# A nanobody against an NtrC family response regulator

An isoleucine on a target helix sits in the middle of this site, with two aspartates and an arginine beside it and a histidine one turn along. The target is a DNA-binding NtrC family response regulator from the Rhizobium/Agrobacterium group, possibly a single domain of it.

Target: MQADEVETILVASSDALQRSMIAKYLRECGYSVIEATGFDDARIAIGHYEVDVVVSDTQMRDGTGFDLSTYIRSRHLDIEIILTQSLVKTAQVAGDLCEQGPLDQPYHPQRLVDEIKRLRAVR

Starting nanobody: QVQLVESGGGLVQAGGSLRLSCAASGFIFDRSFMHWYRQAPGKEREWVAAIILSTGFTHYADSVKGRFTISRDNAKNTVYLQMNSLKPEDTAVYYCNVENWISGIDYDEYWGQGTQVTVSS

This is the structural model for those sequences.
Amino acid sequence: MQADEVETILVASSDALQRSMIAKYLRECGYSVIEATGFDDARIAIGHYEVDVVVSDTQMRDGTGFDLSTYIRSRHLDIEIILTQSLVKTAQVAGDLCEQGPLDQPYHPQRLVDEIKRLRAVR
Amino acid sequence: QVQLVESGGGLVQAGGSLRLSCAASGFIFDRSFMHWYRQAPGKEREWVAAIILSTGFTHYADSVKGRFTISRDNAKNTVYLQMNSLKPEDTAVYYCNVENWISGIDYDEYWGQGTQVTVSS
């Protein structure tokens, strides 16, 4: 039995638009996705949900992805954490996870980048 | 030192509602987490719900999502668990728990003594 198969991804970001769209993309690839709005929200989710992978911004309003990595390590949790510093990197990570997932990519990750930038520009 | 006292448990028919309270005494940091756990006879303690005191953000176990609501009284160190649409499977001793976060990675943990909830068919 494959013990390390990824089923649940936590997306931690204080940028609500980016977080929501990345989470939607990953859900369309067949993953269960938990959204965390910041560091504390991510910590509590990690403690109580079955999370396999965390995709976290390096900077959040109430802490950093580095702090979250330290927390995961200090609690000896079996969770992979991936830190991202930009929308482009986050979309690339989402695309890579999607290729490994149960369903095909819904579209190329560059479309995530383009659409998020378009929505940020709307008044 | 933090002490937790649960109340509001009791006997209720299936489909009914109960509201549990957890009164905390002592100092709790704003960024702390408060939780409800439960333990049925012969089973391991399981997590039910959590609230972040600084933001009010909440999380729920799948088994109670949509039926239970955790909330906080801003004026008091009191956390509530509103339990609706109760099922016999919800029968357990319910415990309040605080993760009193001192820093980003250090916390003290405190437990109450529990309150019994019994849901009859």

All structures and binding outcomes here are computed, and none has been measured. Numbering is sequential along each chain. Each design is compared with the parent sequence, meaning the best one so far.

## CDR2 and the central helix

Ala50Gly appears strongly detrimental to predicted binding. The binder's Ala50 rests against the target's Ile44, and with glycine the complex cannot be modelled reliably. The lost methyl group or a looser backbone may be responsible.

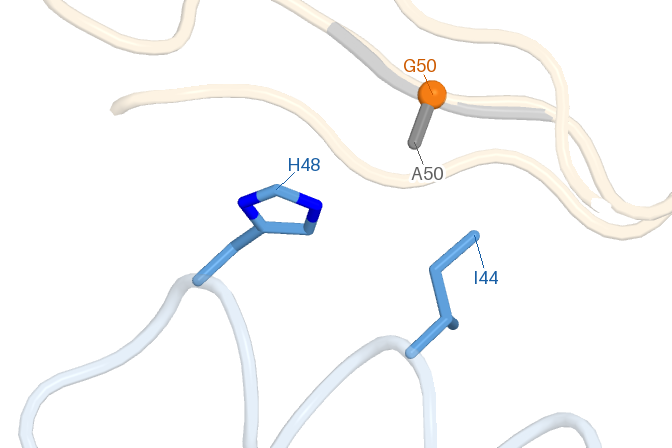
Ala50Gly overlaid on the parent's pose near target Ile44 and His48, with the old side chain gray, the new one orange and target residues blue. These views use one predicted model apiece and draw its polar contacts as dashes; the discussion ignores those that don't recur across predictions.

Once Phe57Asn is introduced, the predicted interaction strengthens. The phenyl ring only leans on the target's Thr37, whereas the amide hydrogen-bonds to it, which likely suits this polar loop better. The swap is carried forward.

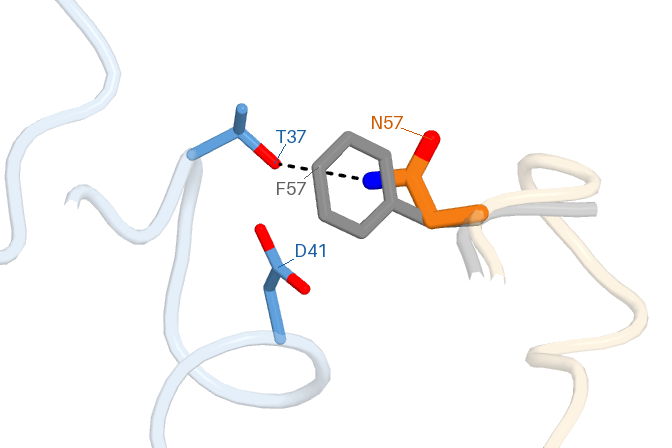
Phe57Asn with target Thr37 and Asp41.

The predicted affinity conferred by Ser54Tyr/His59Arg exceeds that of the parent sequence. Ser54 hardly reaches the target's Asp40, while tyrosine hydrogen-bonds to both Asp40 and Asp62. At binder position 59, histidine's hydrogen bonds to target Asp41 and Tyr49 give way to an arginine that forms a salt bridge with Asp41, bonds to the Glu35 backbone and lies against Ala45 and Tyr49. Both longer side chains plausibly suit this acidic surface, though their contributions cannot be separated. Both are kept.

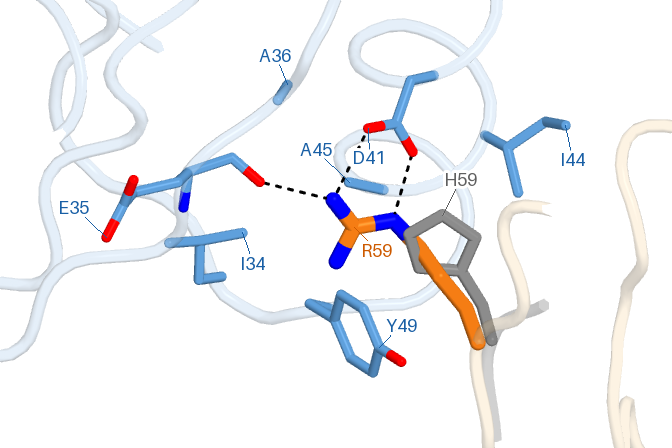
His59Arg with target Glu35, Asp41, Ala45, Tyr49 and their neighbors.

## CDR1 beside the aspartates

If you make Arg31Gln/Phe33Met, predicted binding stays about where it is. Glutamine gives up arginine's salt bridge to the target's Asp40 and its hydrogen bond to the Asp62 backbone. Methionine covers target Asp40 and Ile44 as phenylalanine does, and adds Arg43. Either the salt bridge is dispensable or other contacts make up for it. The parent sequence is unchanged.

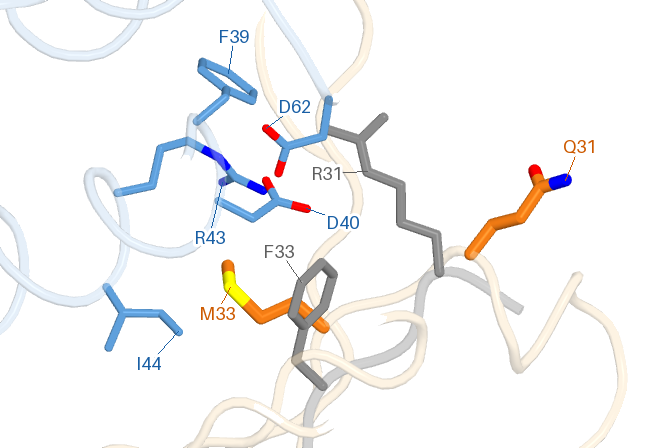
Arg31Gln/Phe33Met with target Asp40, Arg43, Ile44 and Asp62.

## Around the target's Arg43

What Tyr107Asp does to predicted binding is weaken it sharply. The binder's tyrosine hydrogen-bonds to target Asp40 and Arg43 and lies along the arginine. Aspartate forms salt bridges with Arg43 and Arg75, but these apparently cannot replace the ring and its hydroxyl, and the new charge may sit poorly near Asp40.

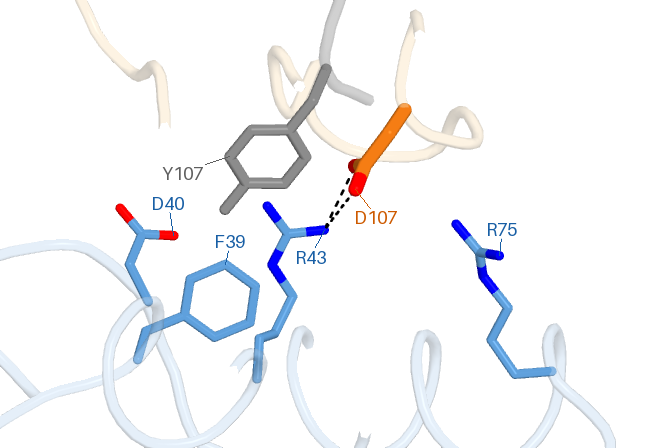
Tyr107Asp with target Asp40, Arg43 and Arg75.

Glu99Tyr appears highly damaging to modelled binding. The binder's Glu99 forms a salt bridge with the target's Arg43, and with tyrosine no dependable complex emerges. Lost charge pairing and added bulk are both plausible causes.

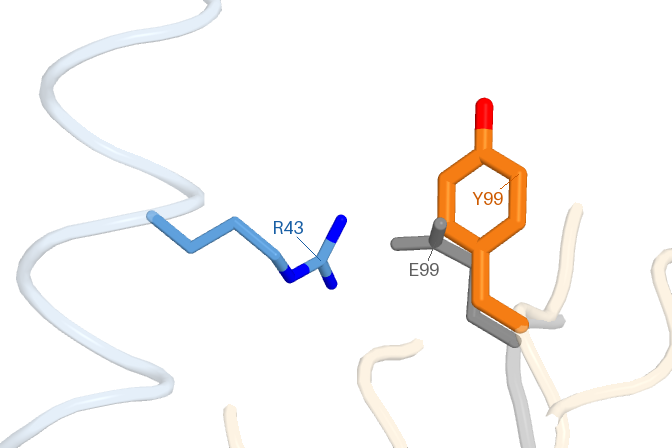
Glu99Tyr overlaid on the parent's pose beside target Arg43.

## The flanks of the site

Once Asn57Trp is introduced, the predicted interaction weakens greatly. In this parent sequence, Asn57 only grazes the target's Thr37 and Asp41. Tryptophan settles against Thr37, while across the site the binder's Tyr107 loses its bond to target Asp40. As with the original phenylalanine, a large ring seems ill suited to this polar edge.

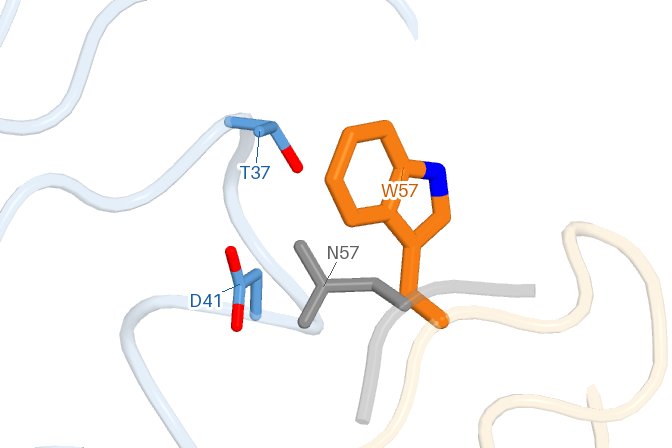
Asn57Trp with target Thr37 and Asp41.

The predicted affinity conferred by Tyr107Asn trails that of the parent sequence. Asparagine makes no lasting contact, so tyrosine's bonds to target Asp40 and Arg43 go unreplaced. The loss is smaller than with aspartate, suggesting that the ring's reach helps and that negative charge here carries an extra cost.

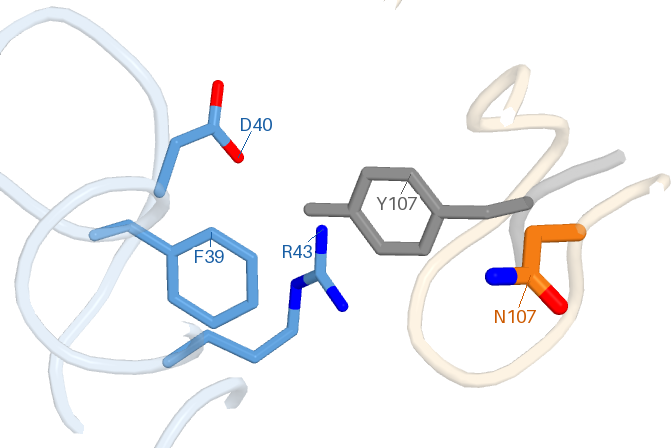
Tyr107Asn with target Phe39, Asp40 and Arg43.

## Both sides of the central helix

If you make His35Leu/Arg59Tyr, predicted binding drops steeply. The binder's His35 touches the target's Ile44, whereas leucine meets His48. Tyr59 hydrogen-bonds to target Asp41 and touches Ile44, but lacks arginine's salt bridge and its bond to the Glu35 backbone. Losing the positive charge may matter, though either swap could be responsible.

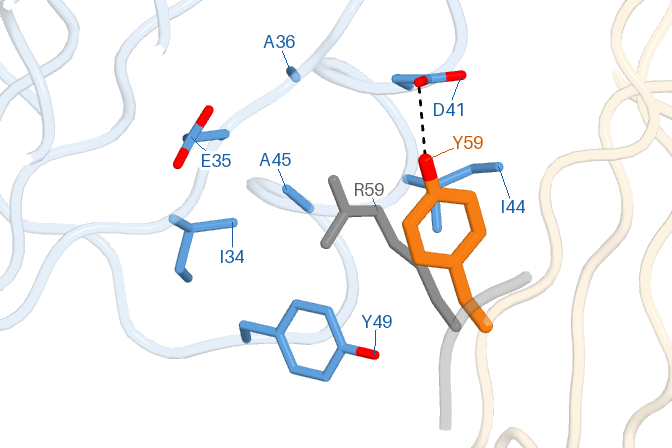
Arg59Tyr with target Glu35, Asp41, Ile44, Tyr49 and their neighbors.

What Tyr54Gly/Glu99Ser does to predicted binding is weaken it severely. The pair removes tyrosine's hydrogen bonds to target Asp40 and Asp62 along with glutamate's salt bridge to Arg43, and the model finds no convincing arrangement. The result fits a role for Glu99 without isolating it.

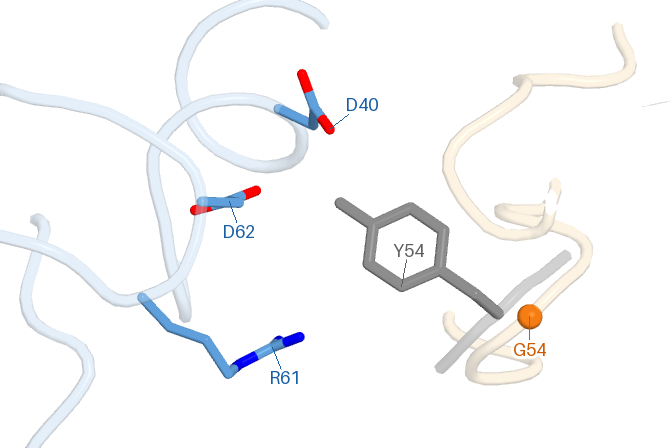
Tyr54Gly overlaid on the parent's pose near target Asp40, Arg61 and Asp62.

Arg31Tyr/Arg59Lys appears very harmful to predicted binding. The parent's two arginines pair with the target's Asp40 and Asp41, and without them the binder cannot be placed with any certainty. Tyrosine drops the charge, while lysine keeps it but offers fewer hydrogen bonds. Either change could explain the loss.

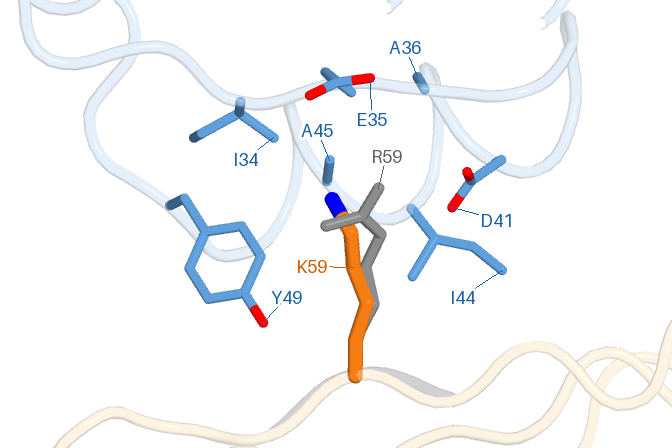
Arg59Lys overlaid on the parent's pose near target Glu35, Asp41, Tyr49 and their neighbors.

## Over and around the target's Ile44

Once Phe33Leu/Ile52Leu is introduced, the predicted interaction weakens markedly. Leu33 keeps the target's Ile44 but trades Asp40 for Arg43. Leu52 leaves target Asp41 and Ile44 for Asp40, and the binder's Tyr54 loses its bond to target Asp62. Both positions stay hydrophobic, so shape is the likelier problem.

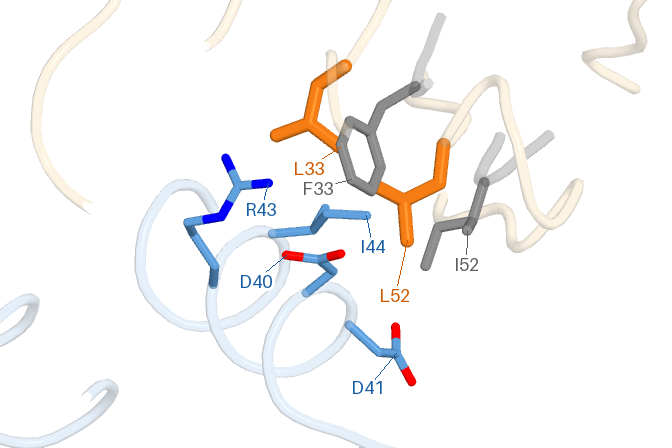
Phe33Leu/Ile52Leu with target Asp40, Asp41, Arg43 and Ile44.

The predicted affinity conferred by Thr55Val falls far below that of the parent sequence. Neither residue holds a consistent contact with the target, so local contacts do not explain this. The binder's Glu99 loses its salt bridge to target Arg43, and the threonine hydroxyl may help hold CDR2 in shape.

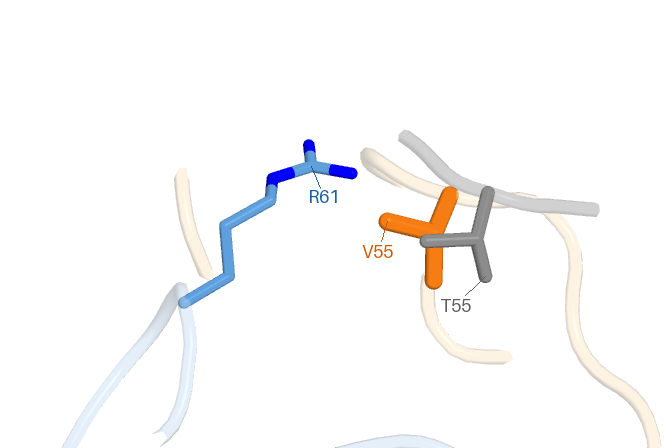
Thr55Val with target Arg61.

If you make Ile52Arg, predicted binding falls a long way. The binder's Ile52 sits against target Asp41 and Ile44, and arginine yields no trustworthy complex. Despite the nearby acids, there is probably too little room for a long charged side chain.

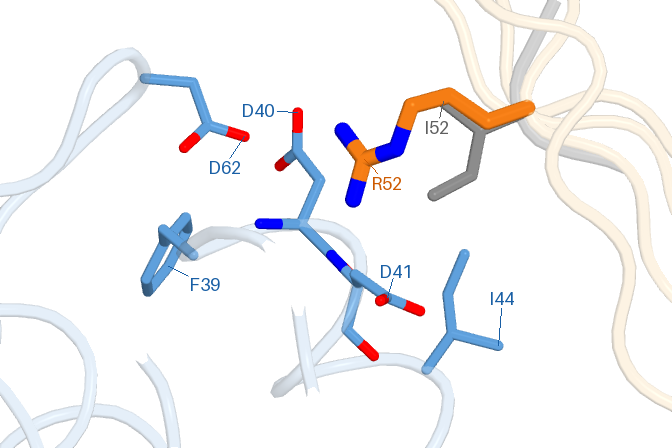
Ile52Arg overlaid on the parent's pose near target Asp40, Asp41, Ile44 and their neighbors.

What His35Ile does to predicted binding is weaken it substantially. Isoleucine loses histidine's contact with the target's Ile44 and only brushes His48, while the binder's Tyr107 loses its bond to target Arg43. Together with the leucine design, this suggests that a branched aliphatic side chain is a poor substitute for the flat, polar ring.

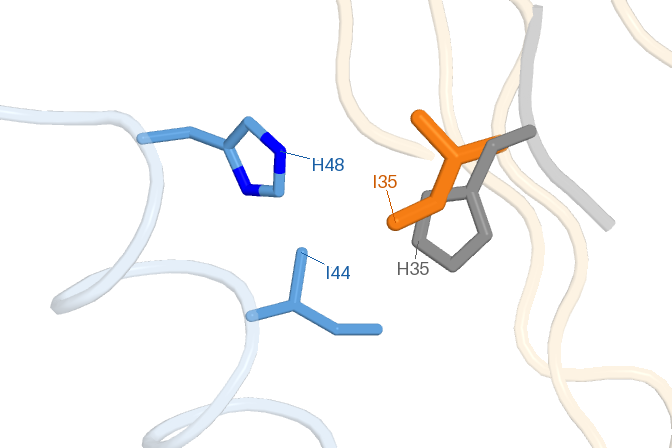
His35Ile with target Ile44 and His48.

## CDR1 and CDR2 at the acidic patch

Arg31Lys/Asn57Arg appears strongly unfavorable for predicted binding. Arg57 turns asparagine's glancing contact with the target's Asp41 into a salt bridge, but Lys31 holds neither of arginine's partners, target Asp40 and Asp62. Glutamine loses those too without a net cost when paired with Met33, so position 57 is also suspect, perhaps because the binder's Arg59 already serves Asp41.

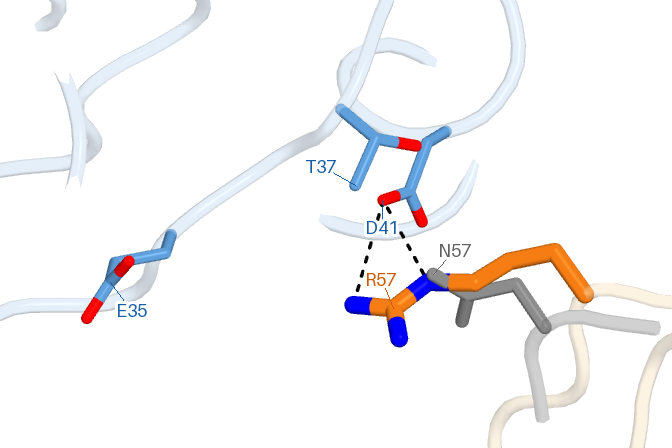
Asn57Arg with target Glu35, Thr37 and Asp41.

Once Phe29Asn/Ile52Thr is introduced, the predicted interaction strengthens. Binder position 29 has no persistent target contact either way. Thr52 shifts from target Asp41 and Ile44 to Asp40, while the binder's Tyr54 loses its bond to Asp40 and, with Thr55, rests against target Asp62. Leucine also moves to Asp40 in a design that fares badly, so threonine's small, polar, beta-branched form may be what matters, although Asn29 could contribute. Both swaps are kept.

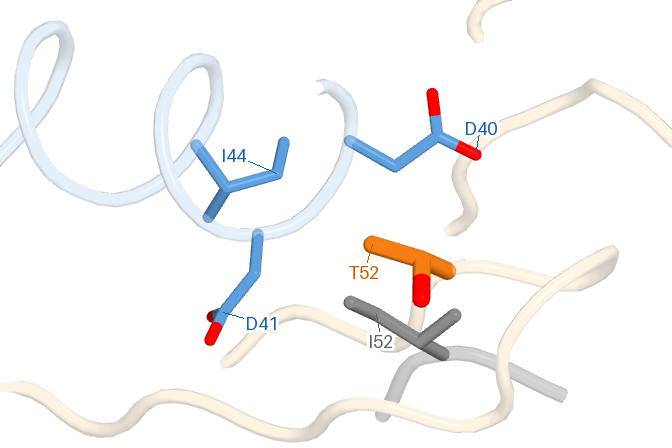
Ile52Thr with target Asp40, Asp41 and Ile44.

## The whole interface

The best design combines Phe29Asn/Ile52Thr/Ser54Tyr/Phe57Asn/His59Arg. It is predicted to bind far better than the starting nanobody, with a confidently modelled interface.

Final sequence: QVQLVESGGGLVQAGGSLRLSCAASGFINDRSFMHWYRQAPGKEREWVAAITLYTGNTRYADSVKGRFTISRDNAKNTVYLQMNSLKPEDTAVYYCNVENWISGIDYDEYWGQGTQVTVSS

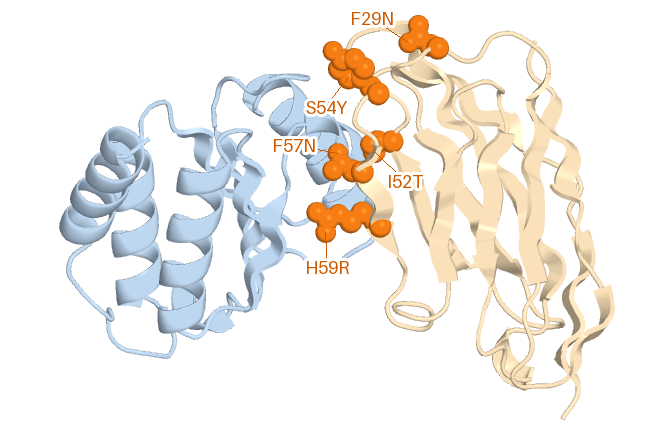
The final complex, with the target pale blue, the binder pale orange and side chains that differ from the start shown as orange spheres.

The predictions favor a snug nonpolar center ringed by matched charges. The binder's Phe33 and Ala50 cover the target's Ile44, Trp47 meets target His48 and Tyr49, and Ile105 lies against target Phe39, Asp67, Thr70 and Tyr71. Three salt bridges surround this center: binder Arg59 to target Asp41, binder Glu99 to target Arg43, and binder Arg31 to target Asp40, the last of which may be replaceable.

In the binder's CDR2, the predictions favor a small amide at 57 for target Thr37, tyrosine at 54 and threonine at 55 beside target Asp62, and a compact residue such as threonine at 52. Support for Thr52, Tyr54 and Arg59 comes only from paired swaps. Binder His35 and Tyr107 are worth keeping, although neither is among the final model's main contacts.

The predictions disfavor glycine at binder position 50, arginine at 52, large rings at 57, branched aliphatics at 35, valine at 55, tyrosine at 99, and aspartate or asparagine at 107. A new salt bridge is not enough by itself, since the designs that add one at 57 or 107 are both predicted to bind much more weakly.